# Nanobody substitutions against a Tolumonas antitoxin domain

This site asks a binder to cover aromatic and methionine side chains while also accommodating the acidic residues, serines and exposed backbone around them. It lies across helices and loops of an antitoxin Xre/MbcA/ParS-like toxin-binding domain-containing protein from Tolumonas, and the binder is a 125-residue nanobody. All structures and outcomes here come from computation, not from an assay.

Target sequence: MKSLELRNYNKALQAATEFFEGDMETAELWMKEPASSLGGKCPVEMLSTEEGLHTVLEVISRMEDGSFQ

Starting nanobody: QVQLVESGGGLVQAGGSLRLSCAASGSTSIIVEVGWYRQAPGKQRELVAAIALKGNTYYADSVKGRFTISRGNAKNTVYLQMNSLSVEDTAVYYCAALDHFSFSLDPLLGDYIYWGQGTQVTVSS

A model of the two together, with the target as the first chain:
């Protein structure tokens, strides 16, 4: 895994783990599963770029805020 | 697949209170948002309250200050506390939910994926 990708993975996993209230196993599963918010891509597929990381973090932020915002 | 089961409905006098419960069971999906809808006879279904996983809430204007949505300690249960009930609150109340796989589609009406069968609330004068 490239250095950038590893850094992005750790950032996304940390954010997802906090969202899932410390459940790293659920966070890792979410990272590997297709998401409608990502056009059917998995979060891990987005992490080769800074833009992809930002998109993954935005999805987490939207789940925190609720769809009713 | 997630199953949602409502409870706590019934007959209550105007000015009274009820507490509805919504319990989720089934698949390994994590529920990230729950909403309570209601539908009176001849009316369209309306969202009255919703709660996100981090605790942000939404209330329709018609229920603000009277209804309170909350999550239970087990993250698979959501409550709707309904106080100061009036005849206009008579409806079937539905629990609805999104999981972490289906979140972030921009919602049109009915974007919640999982729905309970509903519980009747009847407020008598």
């Amino acid at each position: 895994m490239k250095s950038l990708e590893l850094r992005n993975y750790n950032k996304a996993l940390q954010a997802a783990t906090e969202f899932f209230e410390g459940d790293m196993e659920t966070a890792e599963l979410w990272m590997k599963e297709p998401a409608s918010s990502l056009g059917g891509k998995c979060p891990v597929e987005m992490l080769s770029t800074e833009e992809g990381l930002h998109t993954v973090l935005e999805v987490i932020s939207r789940m925190e805020d609720g769809s009713f915002q | 697949q997630v199953q949602l089961v409502e409870s706590g409905g019934g007959l209550v006098q105007a000015g009274g209170s009820l507490r509805l419960s919504c319990a989720a069971s089934g698949s390994t999906s994590i529920i990230v948002e729950v909403g309570w809808y209601r539908q009176a006879p001849g009316k369209q279904r309306e969202l009255v309250a919703a709660i996100a996983l981090k605790g942000n809430t939404y209330y329709a204007d018609s229920v603000k200050g009277r209804f309170t949505i909350s999550r239970g300690n087990a993250k698979n249960t959501v409550y709707l506390q309904m106080n100061s009930l009036s005849v206009e609150d008579t409806a079937v109340y539905y629990c609805a939910a999104l999981d972490h796989f289906s979140f972030s589609l921009d919602p049109l009406l009915g974007d919640y994926i999982y729905w309970g069968q509903g519980t009747q609330v009847t407020v008598s004068s």

Residues are numbered sequentially along each chain, without an antibody numbering scheme. Each step modifies the running best, initially the starting nanobody.

## 1. E33D

For E33D, the computed result is weaker binding. The binder's E33, in CDR1, hydrogen-bonds to the side chain and backbone of target S67 and lies against target F68. The variant has no reliable pose, but aspartate keeps the charge while being one carbon shorter, which suggests that reach matters. Glutamate stays.

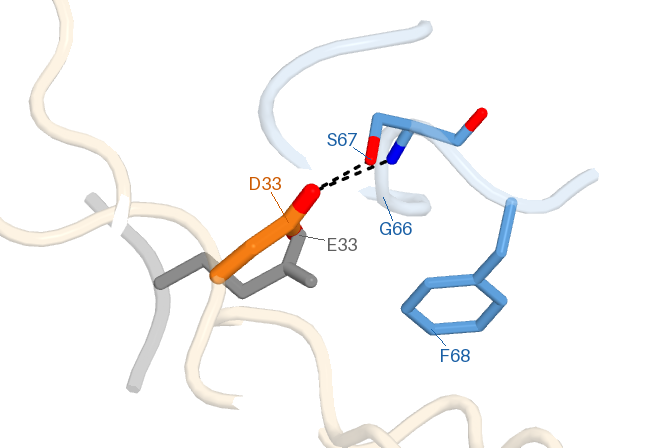
E33D beside target G66, S67 and F68, with the old side chain gray, the new one orange and target residues blue. Only one of the repeated predictions is pictured each time, with dashes for its possible hydrogen bonds; the text counts only contacts that most of the models share.

## 2. Y58R

Y58R undermines the predicted interaction. This CDR2 tyrosine rests against target F68, and with arginine the binder cannot be placed confidently. A flexible, charged side chain is probably a poorer partner for that phenyl ring. The running best is unchanged.

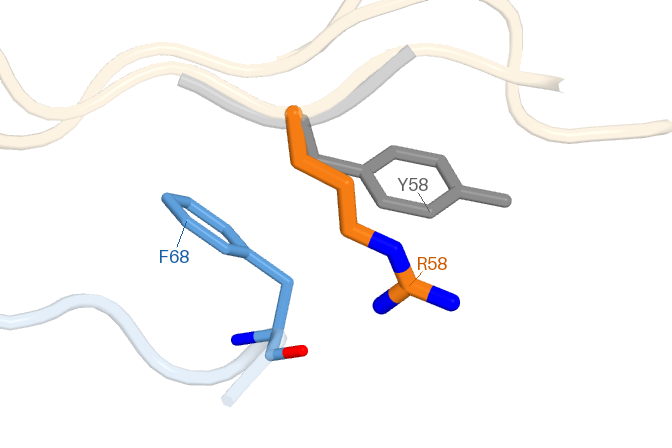
Y58R near target F68, with the variant laid onto the earlier design's pose.

## 3. S104E

As a variant of the running best, S104E is predicted to bind about equally well. The CDR3 serine grazes target S37, whereas glutamate settles against target S36. The longer side chain finds no salt bridge and is not carried forward.

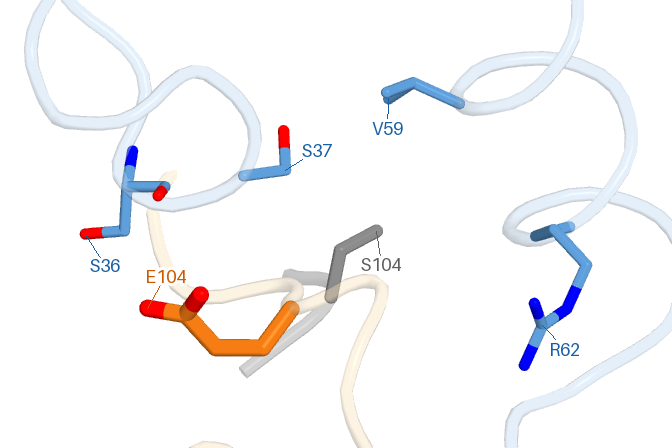
S104E with target S36, S37, V59 and R62.

## 4. V32I

Carrying V32I, the binder is expected to attach more firmly. Valine in CDR1 contacts target F19; isoleucine keeps that contact and also reaches target M63. The extra carbon plausibly fills space between these nonpolar side chains while preserving the branched shape. This variant becomes the running best.

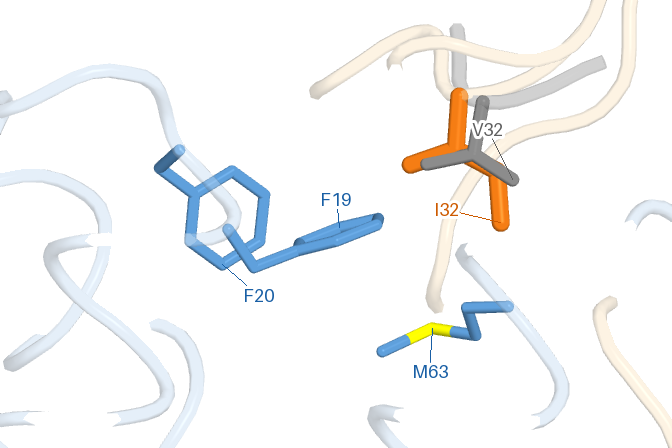
V32I among target F19, F20 and M63.

## 5. Y58Q and F103V

Y58Q with F103V gives much weaker computed binding. The binder's Y58 covers target F68, while F103 in CDR3 lies across target R62, M63 and S67 and pairs its backbone with that of target S37. Removing both rings probably strips away useful packing, but the resulting pose is uncertain and the effects cannot be separated. Neither substitution is kept.

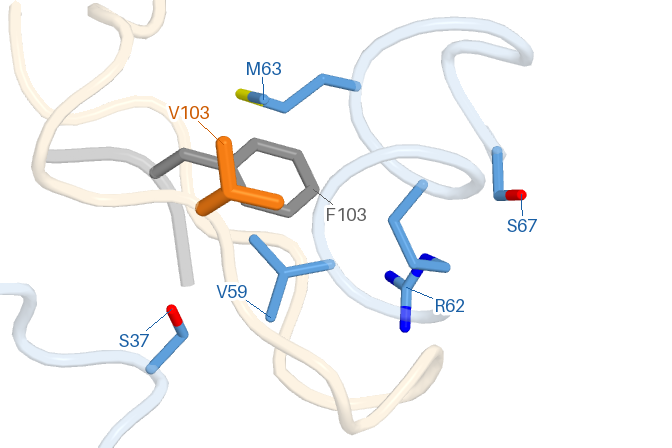
F103V with target S37, V59, R62, M63 and S67.

## 6. L53N

L53N leaves the modelled interaction essentially undisturbed. Leucine in CDR2 touches target F19 and F20, and asparagine retains only F19. Elsewhere, binder S29 gains a hydrogen bond to target T26, while binder H100 and F101 meet target F20 and L29, respectively. These adjustments may offset the lost packing. The running best keeps leucine.

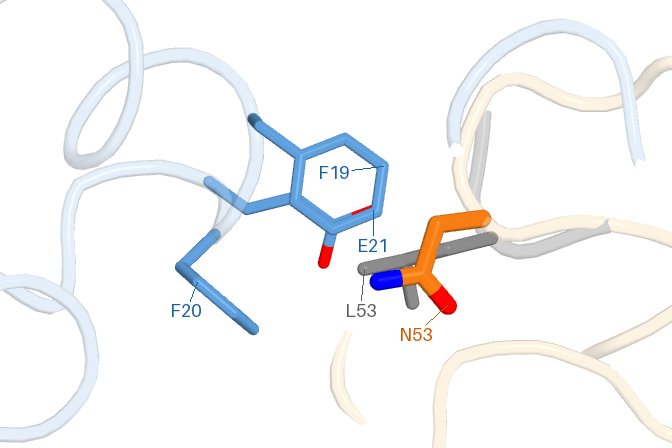
L53N beside target F19, F20 and E21.

## 7. L53S and Y58A

The variant with L53S and Y58A is a weaker predicted binder than the running best. Both substitutions shrink CDR2 side chains that cover target phenylalanines, F19 and F20 for the leucine and F68 for the tyrosine. No dependable pose emerges. The earlier single substitutions make the tyrosine's loss the likelier cause, although L53S is untested alone. The pair is dropped.

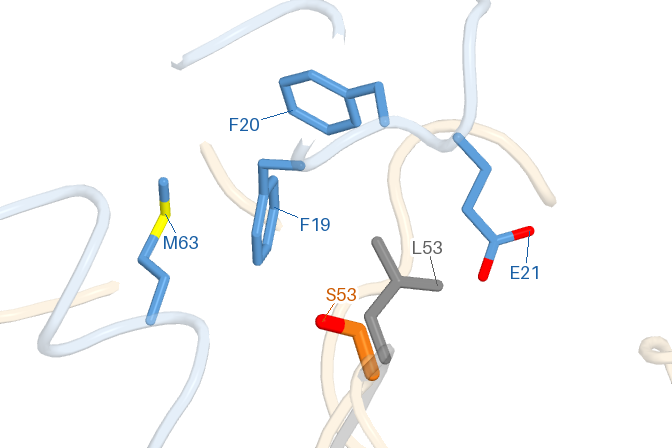
L53S with target F19, F20, E21 and M63.

## 8. Y112S

With Y112S, the binder is expected to hold the target less firmly. This CDR3 tyrosine only brushes target S67, and the variant cannot be positioned reliably, so the contacts do not explain the loss. The ring might support the binder's own loop, and it stays.

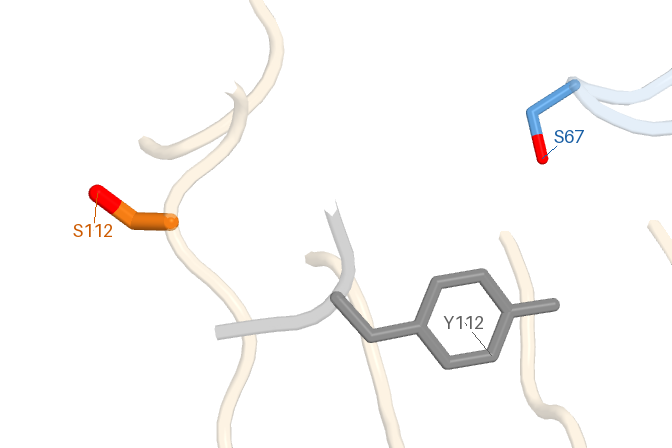
Y112S near target S67, with the variant superimposed on the earlier design's pose.

## 9. L98I

For L98I, computed binding is about the same. Either isomer at this CDR3 position makes only glancing contact with target S67, so moving the branch point appears to matter little. Leucine is retained.

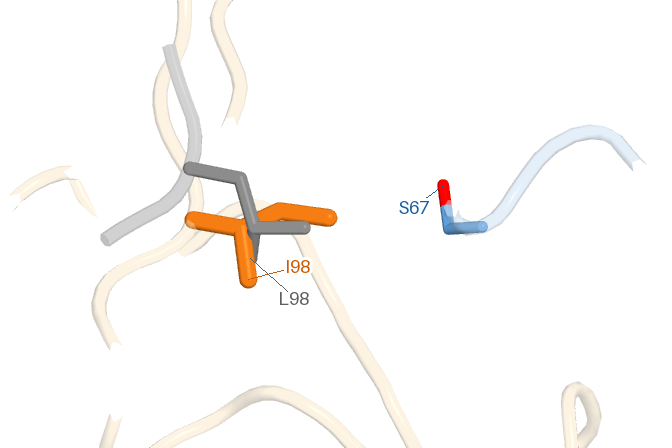
L98I beside target S67.

## 10. F103G

F103G weakens the modelled interaction. Glycine gives up the ring's packing against target R62, M63 and S67, and the backbone hydrogen bond to target S37 fades to a light touch. Although binder H100 gains contact with target F20, binder R71 loses its salt bridge to target E21 and binder F101 its hydrogen bonds to target S36. The ring seems to help seat the binder beyond its own contacts, though glycine's flexibility may also contribute. Phenylalanine stays.

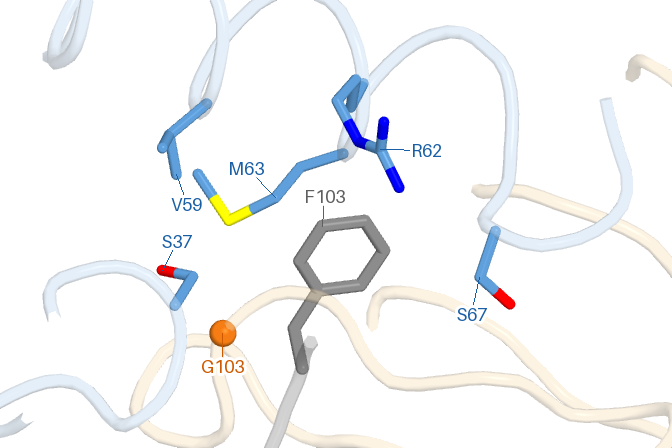
F103G with target S37, V59, R62, M63 and S67.

## 11. E33I and F101S

Together, E33I and F101S make a much weaker predicted binder. Isoleucine cannot reproduce the hydrogen bonds from the binder's E33 side chain to target S67. In CDR3, F101 leans on the target's own E33 and bonds through its backbone to target S36. The variant's pose is unresolved. Losing the glutamate is a plausible cause given step 1, but the serine's share is unknown, and neither is kept.

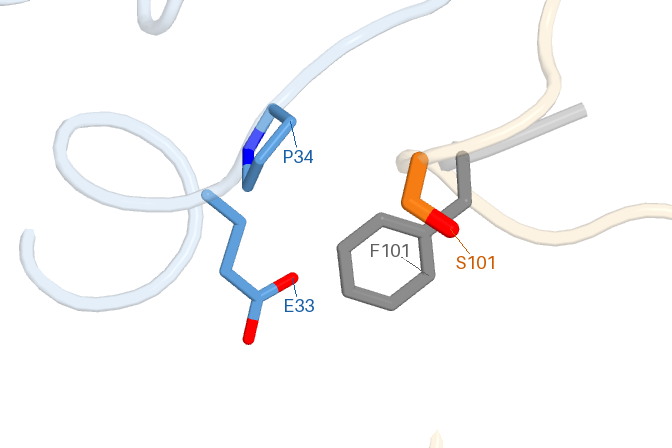
F101S beside target E33 and P34.

## 12. K54Y

Carrying K54Y, the binder is predicted to attach far less firmly. The CDR2 lysine runs along target F19 and E64 and donates a hydrogen bond to the backbone of target E18. Tyrosine yields no trustworthy pose; a rigid, neutral ring probably cannot replace a slender, positive side chain in these acidic surroundings. Lysine remains.

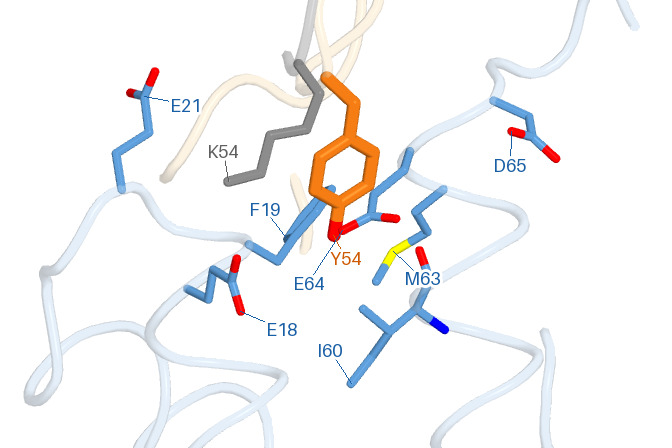
K54Y laid onto the earlier design's pose, near target E18, F19, E21, E64 and D65.

## 13. I30G and F101G

I30G with F101G gives much tighter computed binding. Beforehand, I30 in CDR1 contacts target F20 and T26, while binder F101 contacts target E33 and hydrogen-bonds to target S36. The glycines merely skim target T26 and S36, respectively. However, binder S29 gains a hydrogen bond to target T26, and binder I32 and H100 both reach target F20.

Less bulk or greater backbone freedom may let these neighbors settle closer, though neither substitution can be credited alone. Both join V32I in the running best.

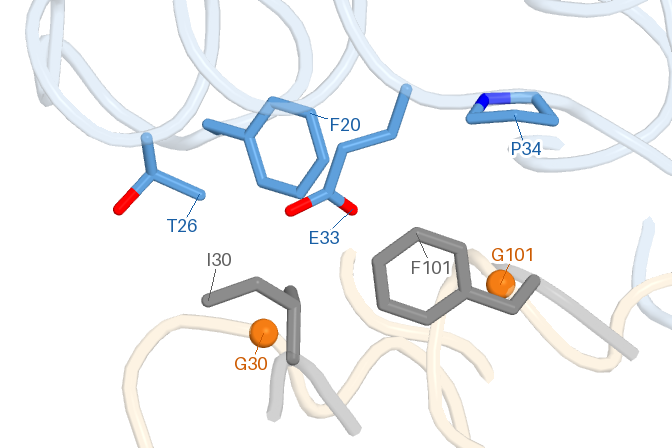
I30G and F101G with target F20, T26, E33 and P34.

## 14. H100V

H100V strongly reinforces the predicted interaction. The CDR3 histidine sits against target F20 and W30; valine keeps both and adds target M63. Binder S29 also gains packing against target T26, while the backbone of binder L105 loses a hydrogen bond to target R62. A compact hydrocarbon likely suits this nonpolar cluster better than a polar imidazole does. Valine enters the running best.

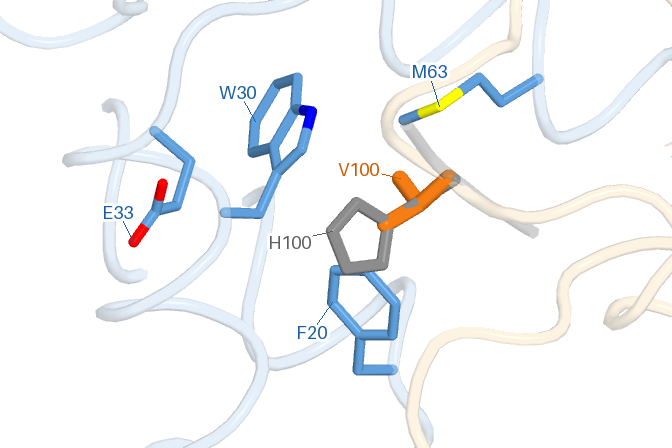
H100V among target F20, W30, E33 and M63.

## 15. L53R and G101F

As a variant of the running best, L53R with G101F is a far weaker predicted binder. Arginine keeps leucine's contacts with target F19 and F20 and turns packing against target E21 into a salt bridge. In the running best, binder G101 hydrogen-bonds through its backbone to target S36; phenylalanine trades this for packing against target L29, W30 and E33.

Binder K54 gains a salt bridge to target E64 but loses its bond to the target E18 backbone, and binder I32 parts from target F20. The new contacts may come at the cost of overall fit, with either substitution potentially responsible. Both are discarded.

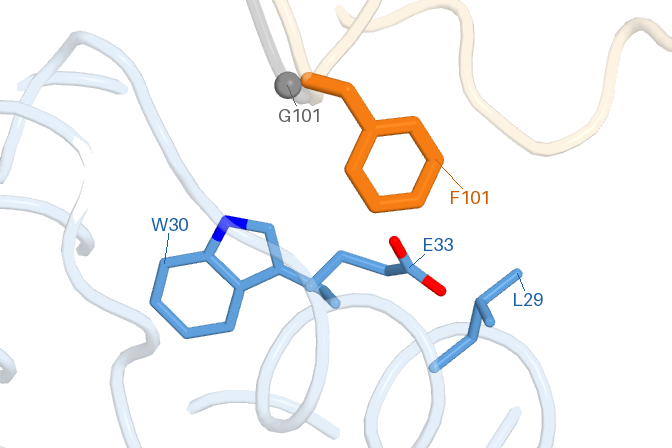
G101F beside target L29, W30 and E33.

## 16. G110S

With G110S, the binder is expected to attach about as firmly as before. The CDR3 glycine has no persistent target contact, and serine just reaches target S67. Binder L105 gains packing against target V59 and a backbone hydrogen bond to target R62, without evident net benefit. Glycine stays.

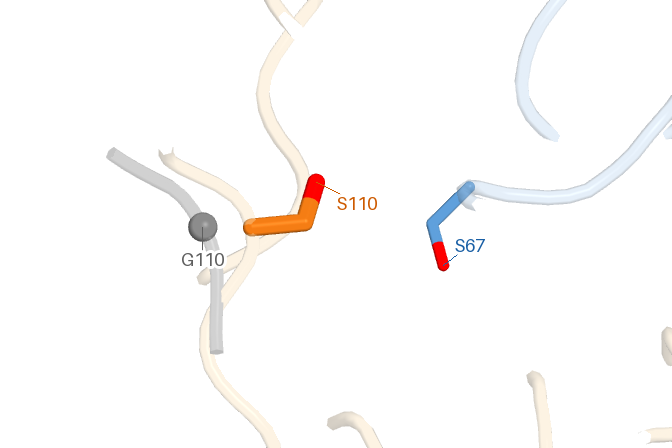
G110S near target S67.

## The resulting design

The overall best is the design from step 14, carrying I30G, V32I, H100V and F101G. Its interface is confidently modelled, and its predicted binding is far stronger than that of the start.

Final sequence: QVQLVESGGGLVQAGGSLRLSCAASGSTSGIIEVGWYRQAPGKQRELVAAIALKGNTYYADSVKGRFTISRGNAKNTVYLQMNSLSVEDTAVYYCAALDVGSFSLDPLLGDYIYWGQGTQVTVSS

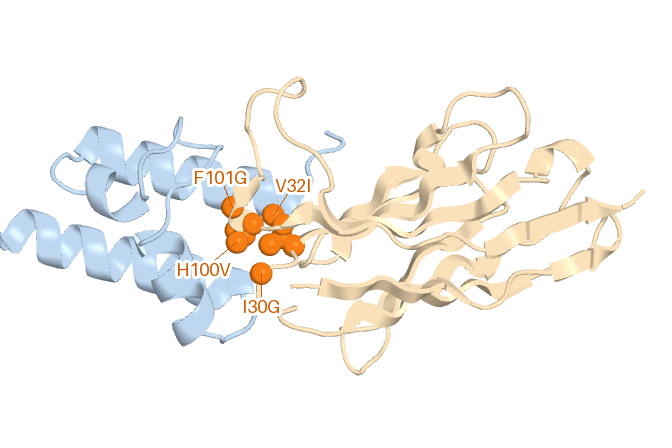
The whole final complex, with the target pale blue, the binder pale orange and the side chains that differ from the start as orange spheres.

## What this target wants from a binder

The predictions favor branched aliphatic side chains against the target's F19, F20, W30 and M63 cluster, specifically isoleucine at binder position 32 and valine at 100. They also favor glycines at binder positions 30 and 101, a benefit seen only as a pair. Aromatic rings are preferred at binder Y58, against target F68, and at binder F103, across target R62, M63 and S67.

Among polar contacts, they favor the full length of binder E33 for bonding to target S67, and binder K54 for reaching the target E18 backbone. Framework residues R71 and K75 form salt bridges with target E21 in the final model, but their contribution is untested. Binder positions 53, 98, 104 and 110 each tolerate the substitution tried there alone.

The predictions argue against shortening binder E33, putting tyrosine at binder position 54, or removing the binder's rings at 58, 103 and 112, even though the last has little target contact. They also argue against combining arginine at binder position 53 with phenylalanine at 101, where added salt bridges and packing come with the loss of backbone hydrogen bonds.